# Fitting a minibinder to a CENP-V/GFA domain

Let us begin with the surface the binder covered. On this CENP-V/GFA domain-containing protein from Sphingomonadaceae, it spanned short strands, neighboring loops and a helix near the end of the chain, mixing nonpolar side chains with polar and charged groups.

The target sequence: MTGGCRCGACRYSLDYPAIPVIYACHCRDCQTATGGGFVLQAMIPEACLSVTGERVDRSAPNSRGAVTTQVYCTQCLTRLYSTNTGRPGIVLVRAGTLDNSDTIVPAVHMWASRRQPWIGLSSDAEAYDGAIPVDRIMQVFAPNFA

The starting binder, 88 residues long: DKKIRKSFKKVLELFLKKPLTRKEILKLLKKMKKELKNEDDDIDNVLKFLIKLAKKKSARIVIGHYMMFASFYFMDDKEIMKLLRKLQ

Folding the sequences together gives this model.
Amino acid sequence: MTGGCRCGACRYSLDYPAIPVIYACHCRDCQTATGGGFVLQAMIPEACLSVTGERVDRSAPNSRGAVTTQVYCTQCLTRLYSTNTGRPGIVLVRAGTLDNSDTIVPAVHMWASRRQPWIGLSSDAEAYDGAIPVDRIMQVFAPNFA
Amino acid sequence: DKKIRKSFKKVLELFLKKPLTRKEILKLLKKMKKELKNEDDDIDNVLKFLIKLAKKKSARIVIGHYMMFASFYFMDDKEIMKLLRKLQ
């Protein structure tokens, strides 16, 4: 599975044996960060991501003291992925940058109470008013590994 | 849960101690699955997957997946998080 930035200078590949679990975050910070209604994130092991091209990063502590690092293409500033010291070994790939992004359906919706009112969810969508519960995270990932 | 946590921590400590081959990792995962039989269905599924992965993929990829699952399951465990940060 492959993807990249808008201008083509950065490319990446995912050595991941299944379709990544994709979630949508509807929180207002994600709306502001994207200028859109939500963000789609693919959660994968960092070891599975290989990136070429020049990147710039920006880091900031979050409210819990973990450091979040956002990684961008230097040329077009497309955000490709992020890391978080509170989740070692995990990267969040911005799923809209996948080459097959038109085939993506988020498995879980977070912060759905902040969802823009024009966004409808399918009747079988799993949605939470806030973050997904920790114990549910394992159950969401388990079917992808059967 | 305490048994599961101890088992995950022990394997993380082995990953830090020395580079392990894919075959050595496969052996550890099979032992871990046997020790944790009937403890938790989600953990059993994760171990089945990691065992399948260790038959096909490099040690680095298998360890990466192991770390992702440990990060999720034990995100509030300070000792496990410390080990994971050292591996990163």
């Amino acid at each position: 599975m492959t993807g990249g930035c808008r201008c083509g200078a950065c490319r990446y590949s995912l050595d991941y044996p299944a379709i990544p679990v994709i979630y949508a975050c509807h929180c207002r910070d994600c709306q502001t960060a994207t200028g859109g209604g939500f963000v789609l994130q693919a959660m994968i092991p960092e070891a599975c991501l290989s990136v070429t091209g020049e990147r710039v990063d920006r880091s900031a502590p979050n409210s819990r003291g973990a450091v979040t690092t956002q990684v961008y293409c230097t040329q077009c500033l497309t955000r490709l992925y992020s890391t978080n010291t509170g989740r070692p070994g995990i990267v969040l790939v911005r799923a809209g940058t996948l080459d097959n992004s038109d085939t993506i359906v988020p498995a879980v919706h977070m912060w759905a109470s902040r969802r823009q009112p024009w966004i409808g969810l399918s009747s079988d969508a799993e949605a939470y008013d806030g973050a997904i519960p920790v114990d549910r995270i394992m159950q969401v990932f388990a079917p992808n590994f059967a | 849960d305490k048994k599961i946590r101890k088992s995950f921590k022990k394997v993380l400590e082995l990953f830090l101690k020395k580079p392990l081959t894919r075959k050595e990792i496969l052996k550890l995962l099979k032992k871990m699955k046997k020790e944790l039989k009937n403890e938790d269905d989600d953990i059993d599924n994760v171990l089945k997957f990691l065992i399948k992965l260790a038959k096909k993929k490099s040690a680095r990829i298998v360890i990466g997946h192991y770390m992702m699952f440990a990060s999720f399951y034990f995100m509030d465990d300070k000792e496990i998080m410390k080990l994971l940060r050292k591996l990163q």

All structures and binding effects here were computed, and none was tested experimentally. A script chose the edits, always applying them to the best design so far, which I will call the baseline. Edited residues always belong to the binder.

## 1. Positions 61, 69 and 73

The model suggested that Ile61 to Val, Phe69 to Ala and Tyr73 to Arg together lowered affinity. All lay in the binder's fourth helix. Ile61 had rested against the target's Asp15 and Cys48, Phe69 against Met138 and Phe145, and Tyr73 against Met138. The replacements only grazed the target, so lost packing probably mattered, though no single edit could be blamed.

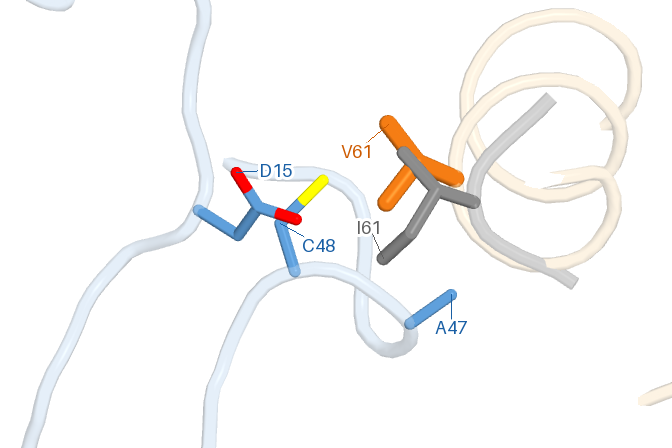
Ile61 to Val near the target's Asp15, Ala47 and Cys48, with the old side chain gray, the new one orange and target residues blue. In every panel, a dashed line is a polar contact in that particular model; only those that persist from model to model count as bonds in the text.

## 2. Positions 65, 69 and 84

Once His65 to Ser, Phe69 to Thr and Leu84 to Ala were made, the predicted interaction was severely undermined. The original side chains had covered the target's Tyr16 and Pro45, Met138 and Phe145, and Pro88, respectively. Shrinking them all plausibly removed too much support, but the model found no reliable placement to inspect.

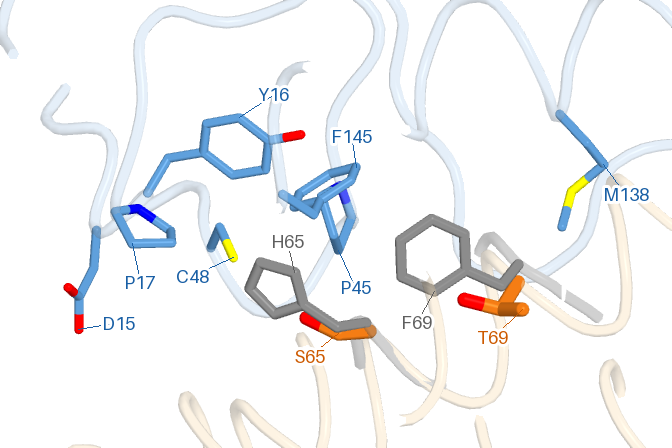
His65 to Ser and Phe69 to Thr, overlaid on the earlier pose near the target's Tyr16, Pro45, Met138 and Phe145.

## 3. Position 85

Arg85 to Val, in the binder's fifth helix, had an essentially neutral influence on predicted binding. Both residues leaned on the target's Pro88, suggesting that a nonpolar contact sufficed here. The binder's Gln88 lost its hydrogen bond to the target's Glu46 without evident cost. I kept the starting design as the baseline for this discussion, since it had not been beaten.

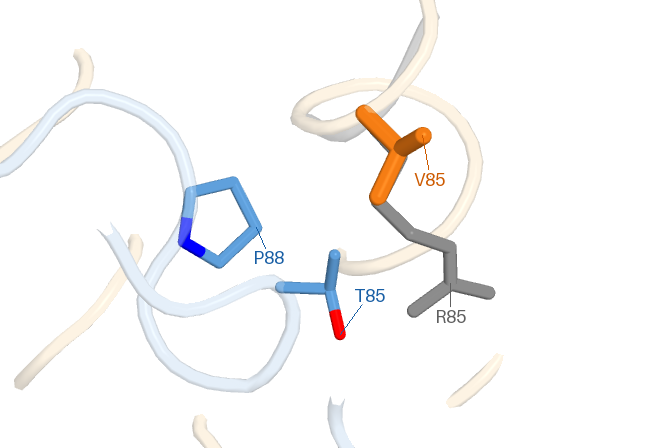
Arg85 to Val beside the target's Thr85 and Pro88.

## 4. Position 69

The model suggested that Phe69 to Pro left affinity far lower, with no dependable bound arrangement. The edit removed the ring that had lain against the target's Met138 and Phe145. Proline also lacks the backbone hydrogen that a helix needs for bonding, so damage to the fourth helix may have compounded the loss.

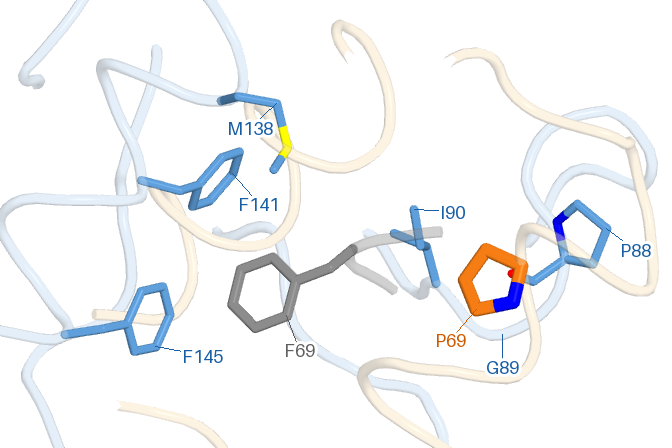
Phe69 to Pro, overlaid on the earlier pose near the target's Met138, Phe141 and Phe145.

## 5. Positions 75 and 81

Once Met75 to Gln and Met81 to Ile were made, the modeled interaction was greatly strengthened. In the loop after the fourth helix, Gln75 kept methionine's contact with the target's Val134 and added a hydrogen bond to Arg87. Ile81, in the fifth helix, still lay against the target's Pro88. Elsewhere, the binder's Asp42 gained a hydrogen bond to the target's Gln139.

Glutamine's polar tip plausibly suited a spot bordering an arginine, although the edits were never separated. Both went into the new baseline.

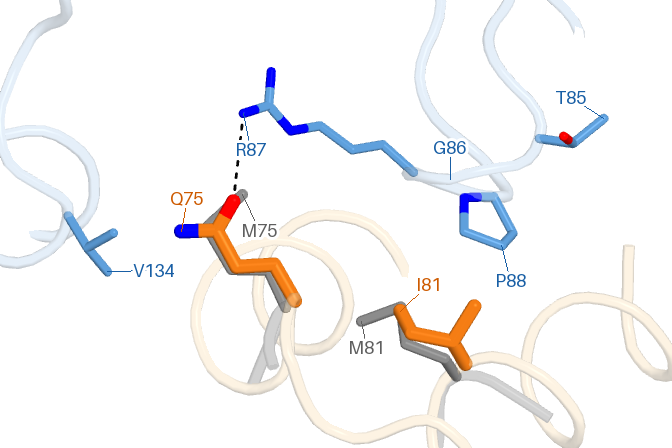
Met75 to Gln and Met81 to Ile near the target's Arg87, Pro88 and Val134.

## 6. Position 65

His65 to Met, within the fourth helix, strongly disfavored predicted binding. Histidine had sat against the target's Tyr16 and Pro45, whereas methionine met Met138 and Phe145. The binder's Val46 gained contact with Met138, but its Phe49 left Pro17, its Phe72 left Ile90, and the bond from Asp42 to Gln139 disappeared. A flexible chain apparently could not seat the helix as the ring had.

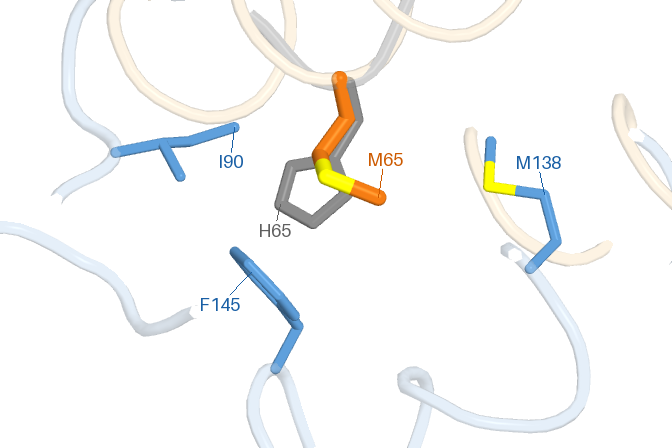
His65 to Met near the target's Ile90, Met138 and Phe145, with the old binder overlaid on the new pose.

## 7. Position 65

The model suggested that His65 to Asn sharply reduced affinity. The binder shifted, and asparagine traded the target's Tyr16 and Pro45 for Met138, Ala142 and a hydrogen bond to the backbone of Phe145. The binder's Phe49 and Asp42 also changed partners. Since neither a polar nor a nonpolar replacement had served, I would infer that histidine's shape mattered.

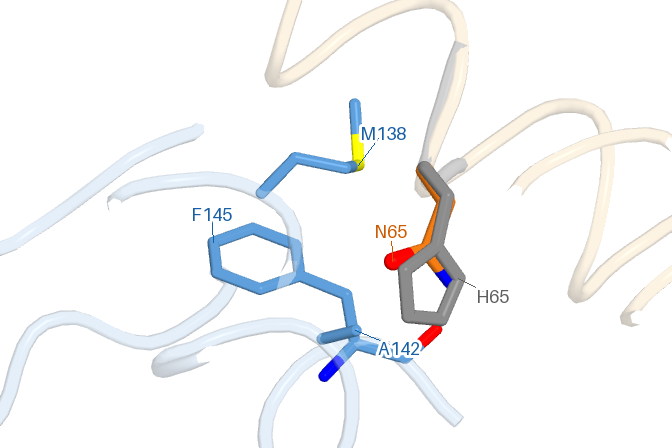
His65 to Asn near the target's Met138, Ala142 and Phe145, with the old binder overlaid on the new pose.

## 8. Position 46

Once Val46 to Ile was made, the predicted interaction remained much as in the baseline. From the third helix, valine had only brushed the target's Met138 and Ala142, while the longer isoleucine settled against Met138. That extra contact evidently offered little, and valine stayed.

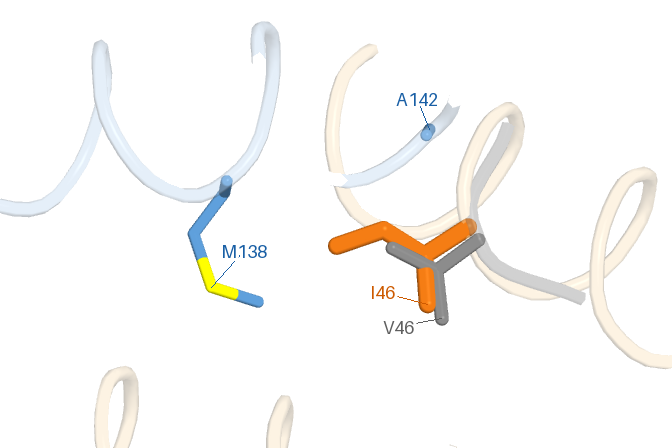
Val46 to Ile beside the target's Met138 and Ala142.

## 9. Position 68

Met68 to Ile, in the fourth helix, heavily disfavored modeled binding. Isoleucine retained the target's Ile44, Pro45 and Ile90 and even reached Phe141, so the local contacts did not explain the result. Farther away, the binder's Asp42 and Phe49 lost their packing against Gln139 and Pro17. Perhaps a branched side chain seated the helix less well than pliable methionine.

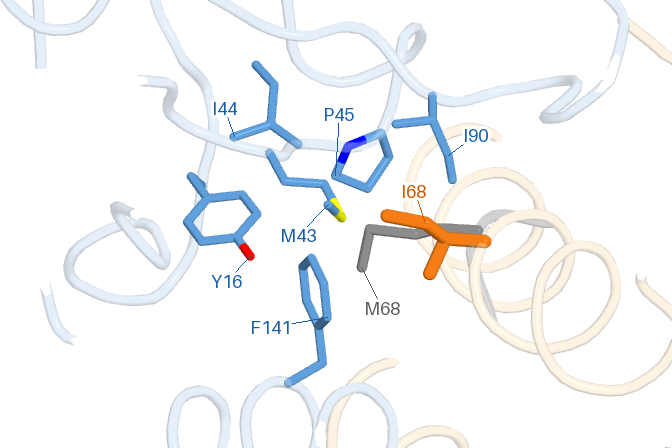
Met68 to Ile among the target's Ile44, Pro45, Ile90 and Phe141.

## 10. Positions 72, 73 and 85

The model suggested that Phe72 to Glu, Tyr73 to Glu and Arg85 to Ala left affinity far lower, and it could not place the binder with any certainty. Phe72 had covered the target's Met43, Ile90 and Ile137, and Tyr73 its Met138. Arg85 had touched the target's Thr85 and Pro88, hydrogen bonding to the backbone of the former. Burying negative charges against nonpolar side chains was the likeliest problem, though that was not isolated.

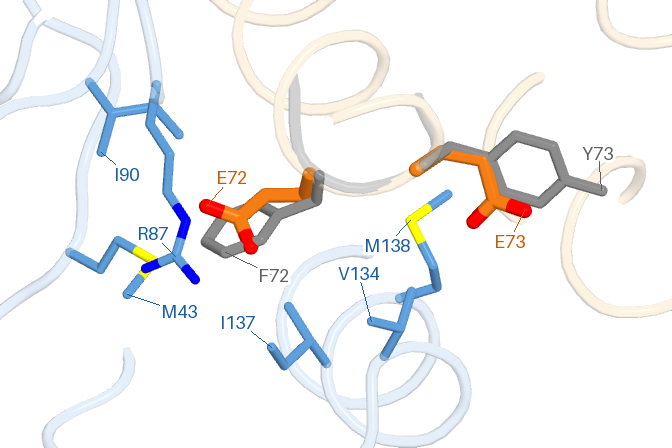
Phe72 to Glu and Tyr73 to Glu, overlaid on the earlier pose near the target's Met43, Ile90, Ile137 and Met138.

## 11. Position 72

Once Phe72 to Val was made, the predicted interaction was strengthened. The ring had contacted the target's Met43, Ile90 and Ile137, while valine lay against Ile137 and Met138. The binder's Met68 now reached Met43 as well. A smaller nonpolar residue may have let its neighbors fit more comfortably. Val72 joined the baseline.

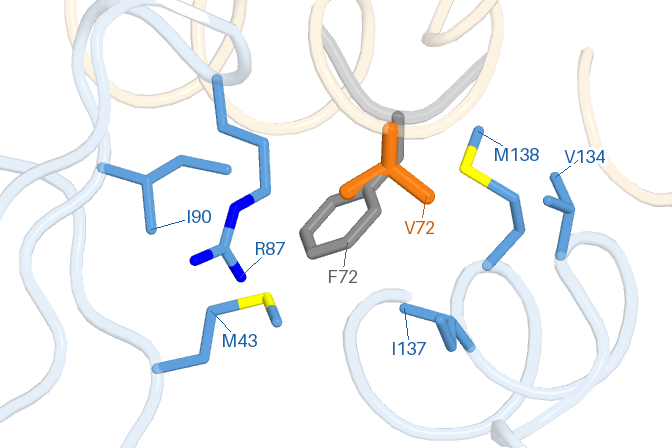
Phe72 to Val near the target's Met43, Ile90, Ile137 and Met138.

## 12. Positions 67 and 69

Met67 to Ala and Phe69 to Ile, both in the fourth helix, strongly disfavored predicted binding and left the binder's placement uncertain. Met67 had merely skimmed the target's Pro88 and Gly89, whereas Phe69 had pressed against Met138 and Ala142. That made the lost ring my main suspect, although methionine might also have supported the binder's fold.

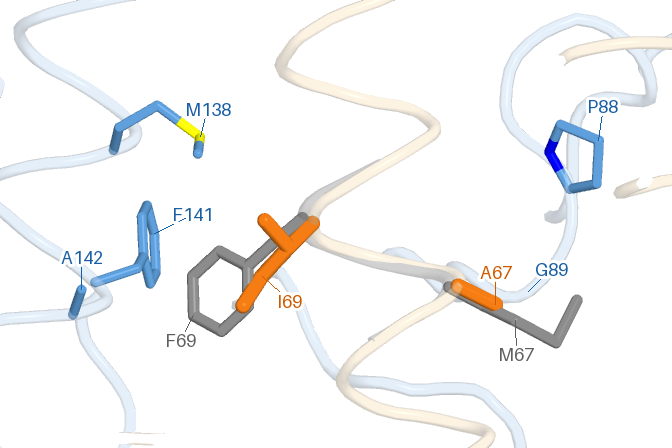
Met67 to Ala and Phe69 to Ile, overlaid on the earlier pose near the target's Pro88, Gly89, Met138 and Ala142.

## 13. Position 42

The model suggested that Asp42 to Asn left affinity about where it was. In the third helix, aspartate had hydrogen bonded to the target's Gln139 but sat near the like-charged Asp135. Asparagine kept that bond, removed the repulsion, bonded to the backbone of Asp135 and touched Met138. The contacts did not explain why this brought no gain, and aspartate remained.

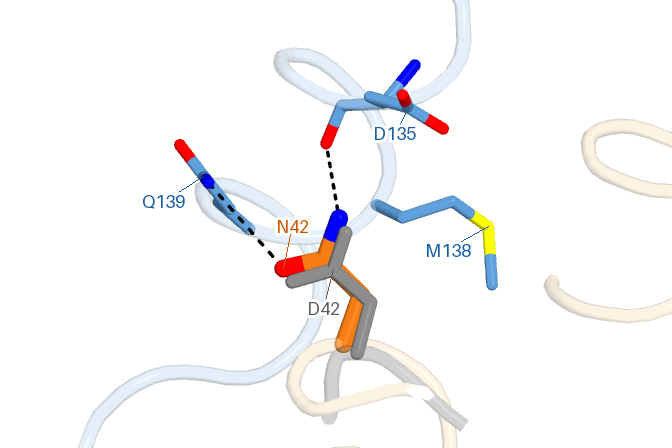
Asp42 to Asn near the target's Asp135, Met138 and Gln139.

## 14. Positions 52, 57 and 85

Once Lys52 to Ile, Lys57 to Arg and Arg85 to Glu were made, the modeled interaction was roughly preserved. Position 52, in the third helix, exchanged a hydrogen bond to the backbone of the target's Ala146 for packing against Phe145. Arg57, in a loop, maintained the salt bridge to Asp15. Glu85 let go of the target's Thr85 but still touched Pro88. These positions seemed tolerant, unless gains and losses canceled, and none of the edits was retained.

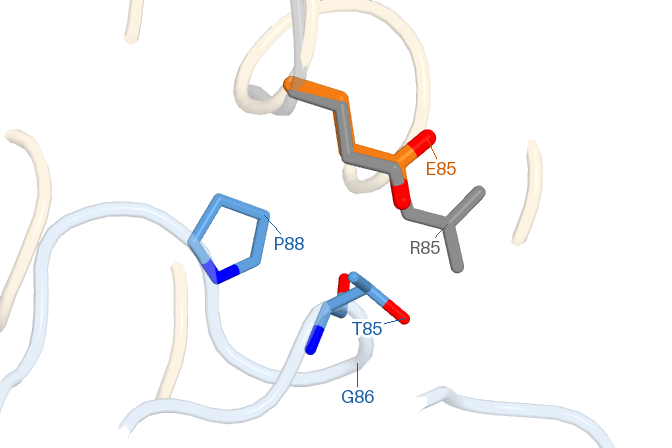
Arg85 to Glu beside the target's Thr85, Gly86 and Pro88.

## 15. Positions 64, 71 and 88

Gly64 to Leu, Ser71 to Ile and Gln88 to Met greatly disfavored predicted binding, yielding no trustworthy complex. Gly64 had lain just off the target's Pro45, Ala47 and Gly89. Ser71 had nestled against Arg87 and Ile90 and hydrogen bonded to the backbone of Pro88, while the binder's terminal Gln88 had bonded to Glu46. The replacements could make neither bond, and added bulk at 64 and 71 may have pushed the fourth helix away.

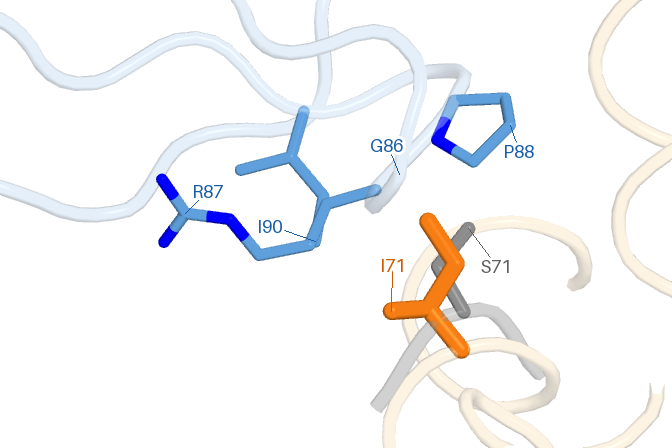
Ser71 to Ile, overlaid on the earlier pose near the target's Arg87, Pro88 and Ile90.

## 16. Positions 72 and 75

The model suggested that Val72 to Leu and Gln75 to Glu left affinity essentially unchanged. Leucine kept the target's Ile137 and exchanged Met138 for Met43 and Ile90. Glutamate gave up Val134 for a salt bridge to Arg87. Meanwhile, the binder's Met68 lost Met43, its Phe69 lost Ala142, and Asp42 lost its bond to Gln139. The gains and losses may have balanced, and the baseline stood.

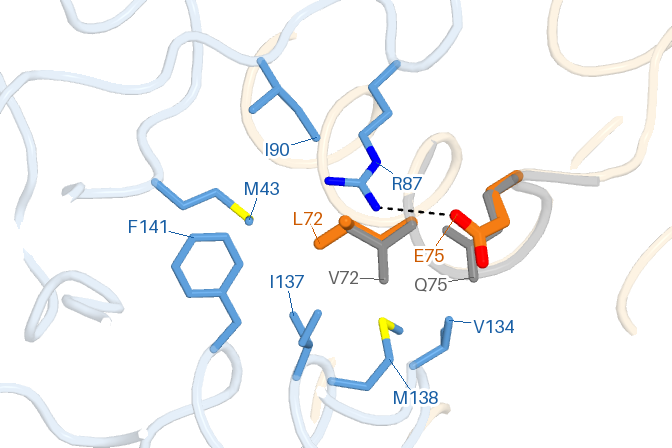
Val72 to Leu and Gln75 to Glu near the target's Met43, Arg87, Ile90 and Ile137.

## 17. Positions 49, 52 and 69

Once Phe49 to Val, Lys52 to Ile and Phe69 to Trp were made, the predicted interaction was strengthened. Tryptophan kept the target's Met138 and Ala142 and extended to Met43, Ile137 and Phe141. Val49 retained Phe145 while swapping Pro17 for Pro143, and Ile52 again traded its bond to Ala146 for contact with Phe145. The binder's Leu53 also reached Phe145, and His65 added Pro17 and Cys48.

The broader ring plausibly filled this nonpolar patch better, perhaps helped by the smaller residue at 49, but the credit could not be divided. All three edits were carried forward.

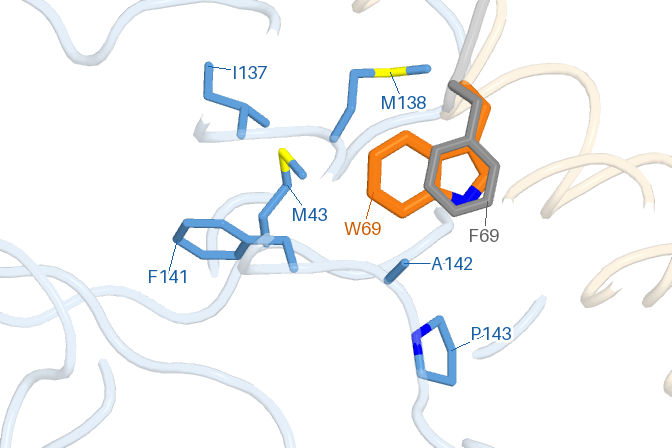
Phe69 to Trp among the target's Met43, Ile137, Met138, Phe141 and Ala142.

## What the predictions favored

That variant was the best overall, with a confidently modeled interface and predicted binding far better than at the start. It carried Val49, Ile52, Trp69, Val72, Gln75 and Ile81.

The final sequence: DKKIRKSFKKVLELFLKKPLTRKEILKLLKKMKKELKNEDDDIDNVLKVLIILAKKKSARIVIGHYMMWASVYFQDDKEIIKLLRKLQ

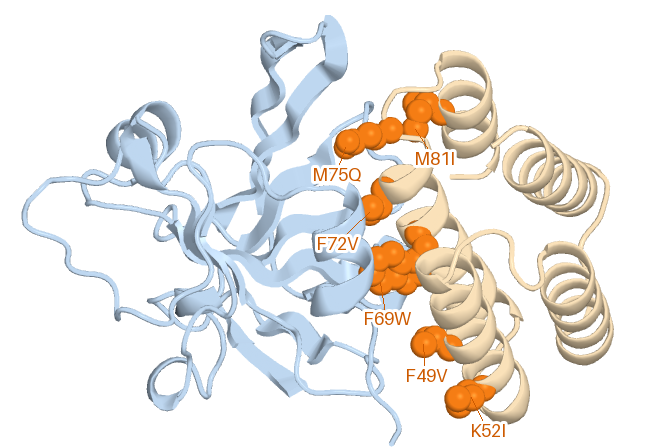
The final complex, with the target pale blue, the binder pale orange and side chains that differ from the start as orange spheres.

So what did this target want? The predictions favored an interface carried by the binder's fourth helix: histidine at 65 against the target's Tyr16 and Pro45, flexible methionine at 68, a large aromatic at 69 over the patch around Met138, and a modest nonpolar residue at 72. Around that center, the best design placed nonpolar side chains at 49, 52 and 53 against the target's Phe145, and at 81 and 84 against Pro88. It also offered a polar partner for Arg87 at 75 and a positive charge for Asp15 at 57. Positions 42, 46 and 85 appeared more forgiving.

The predictions argued against replacing His65, putting isoleucine at 68 or putting proline at 69. With less certainty, because those edits came in groups, they also argued against shrinking 69, enlarging 64 and 71, and placing negative charges at 72 and 73.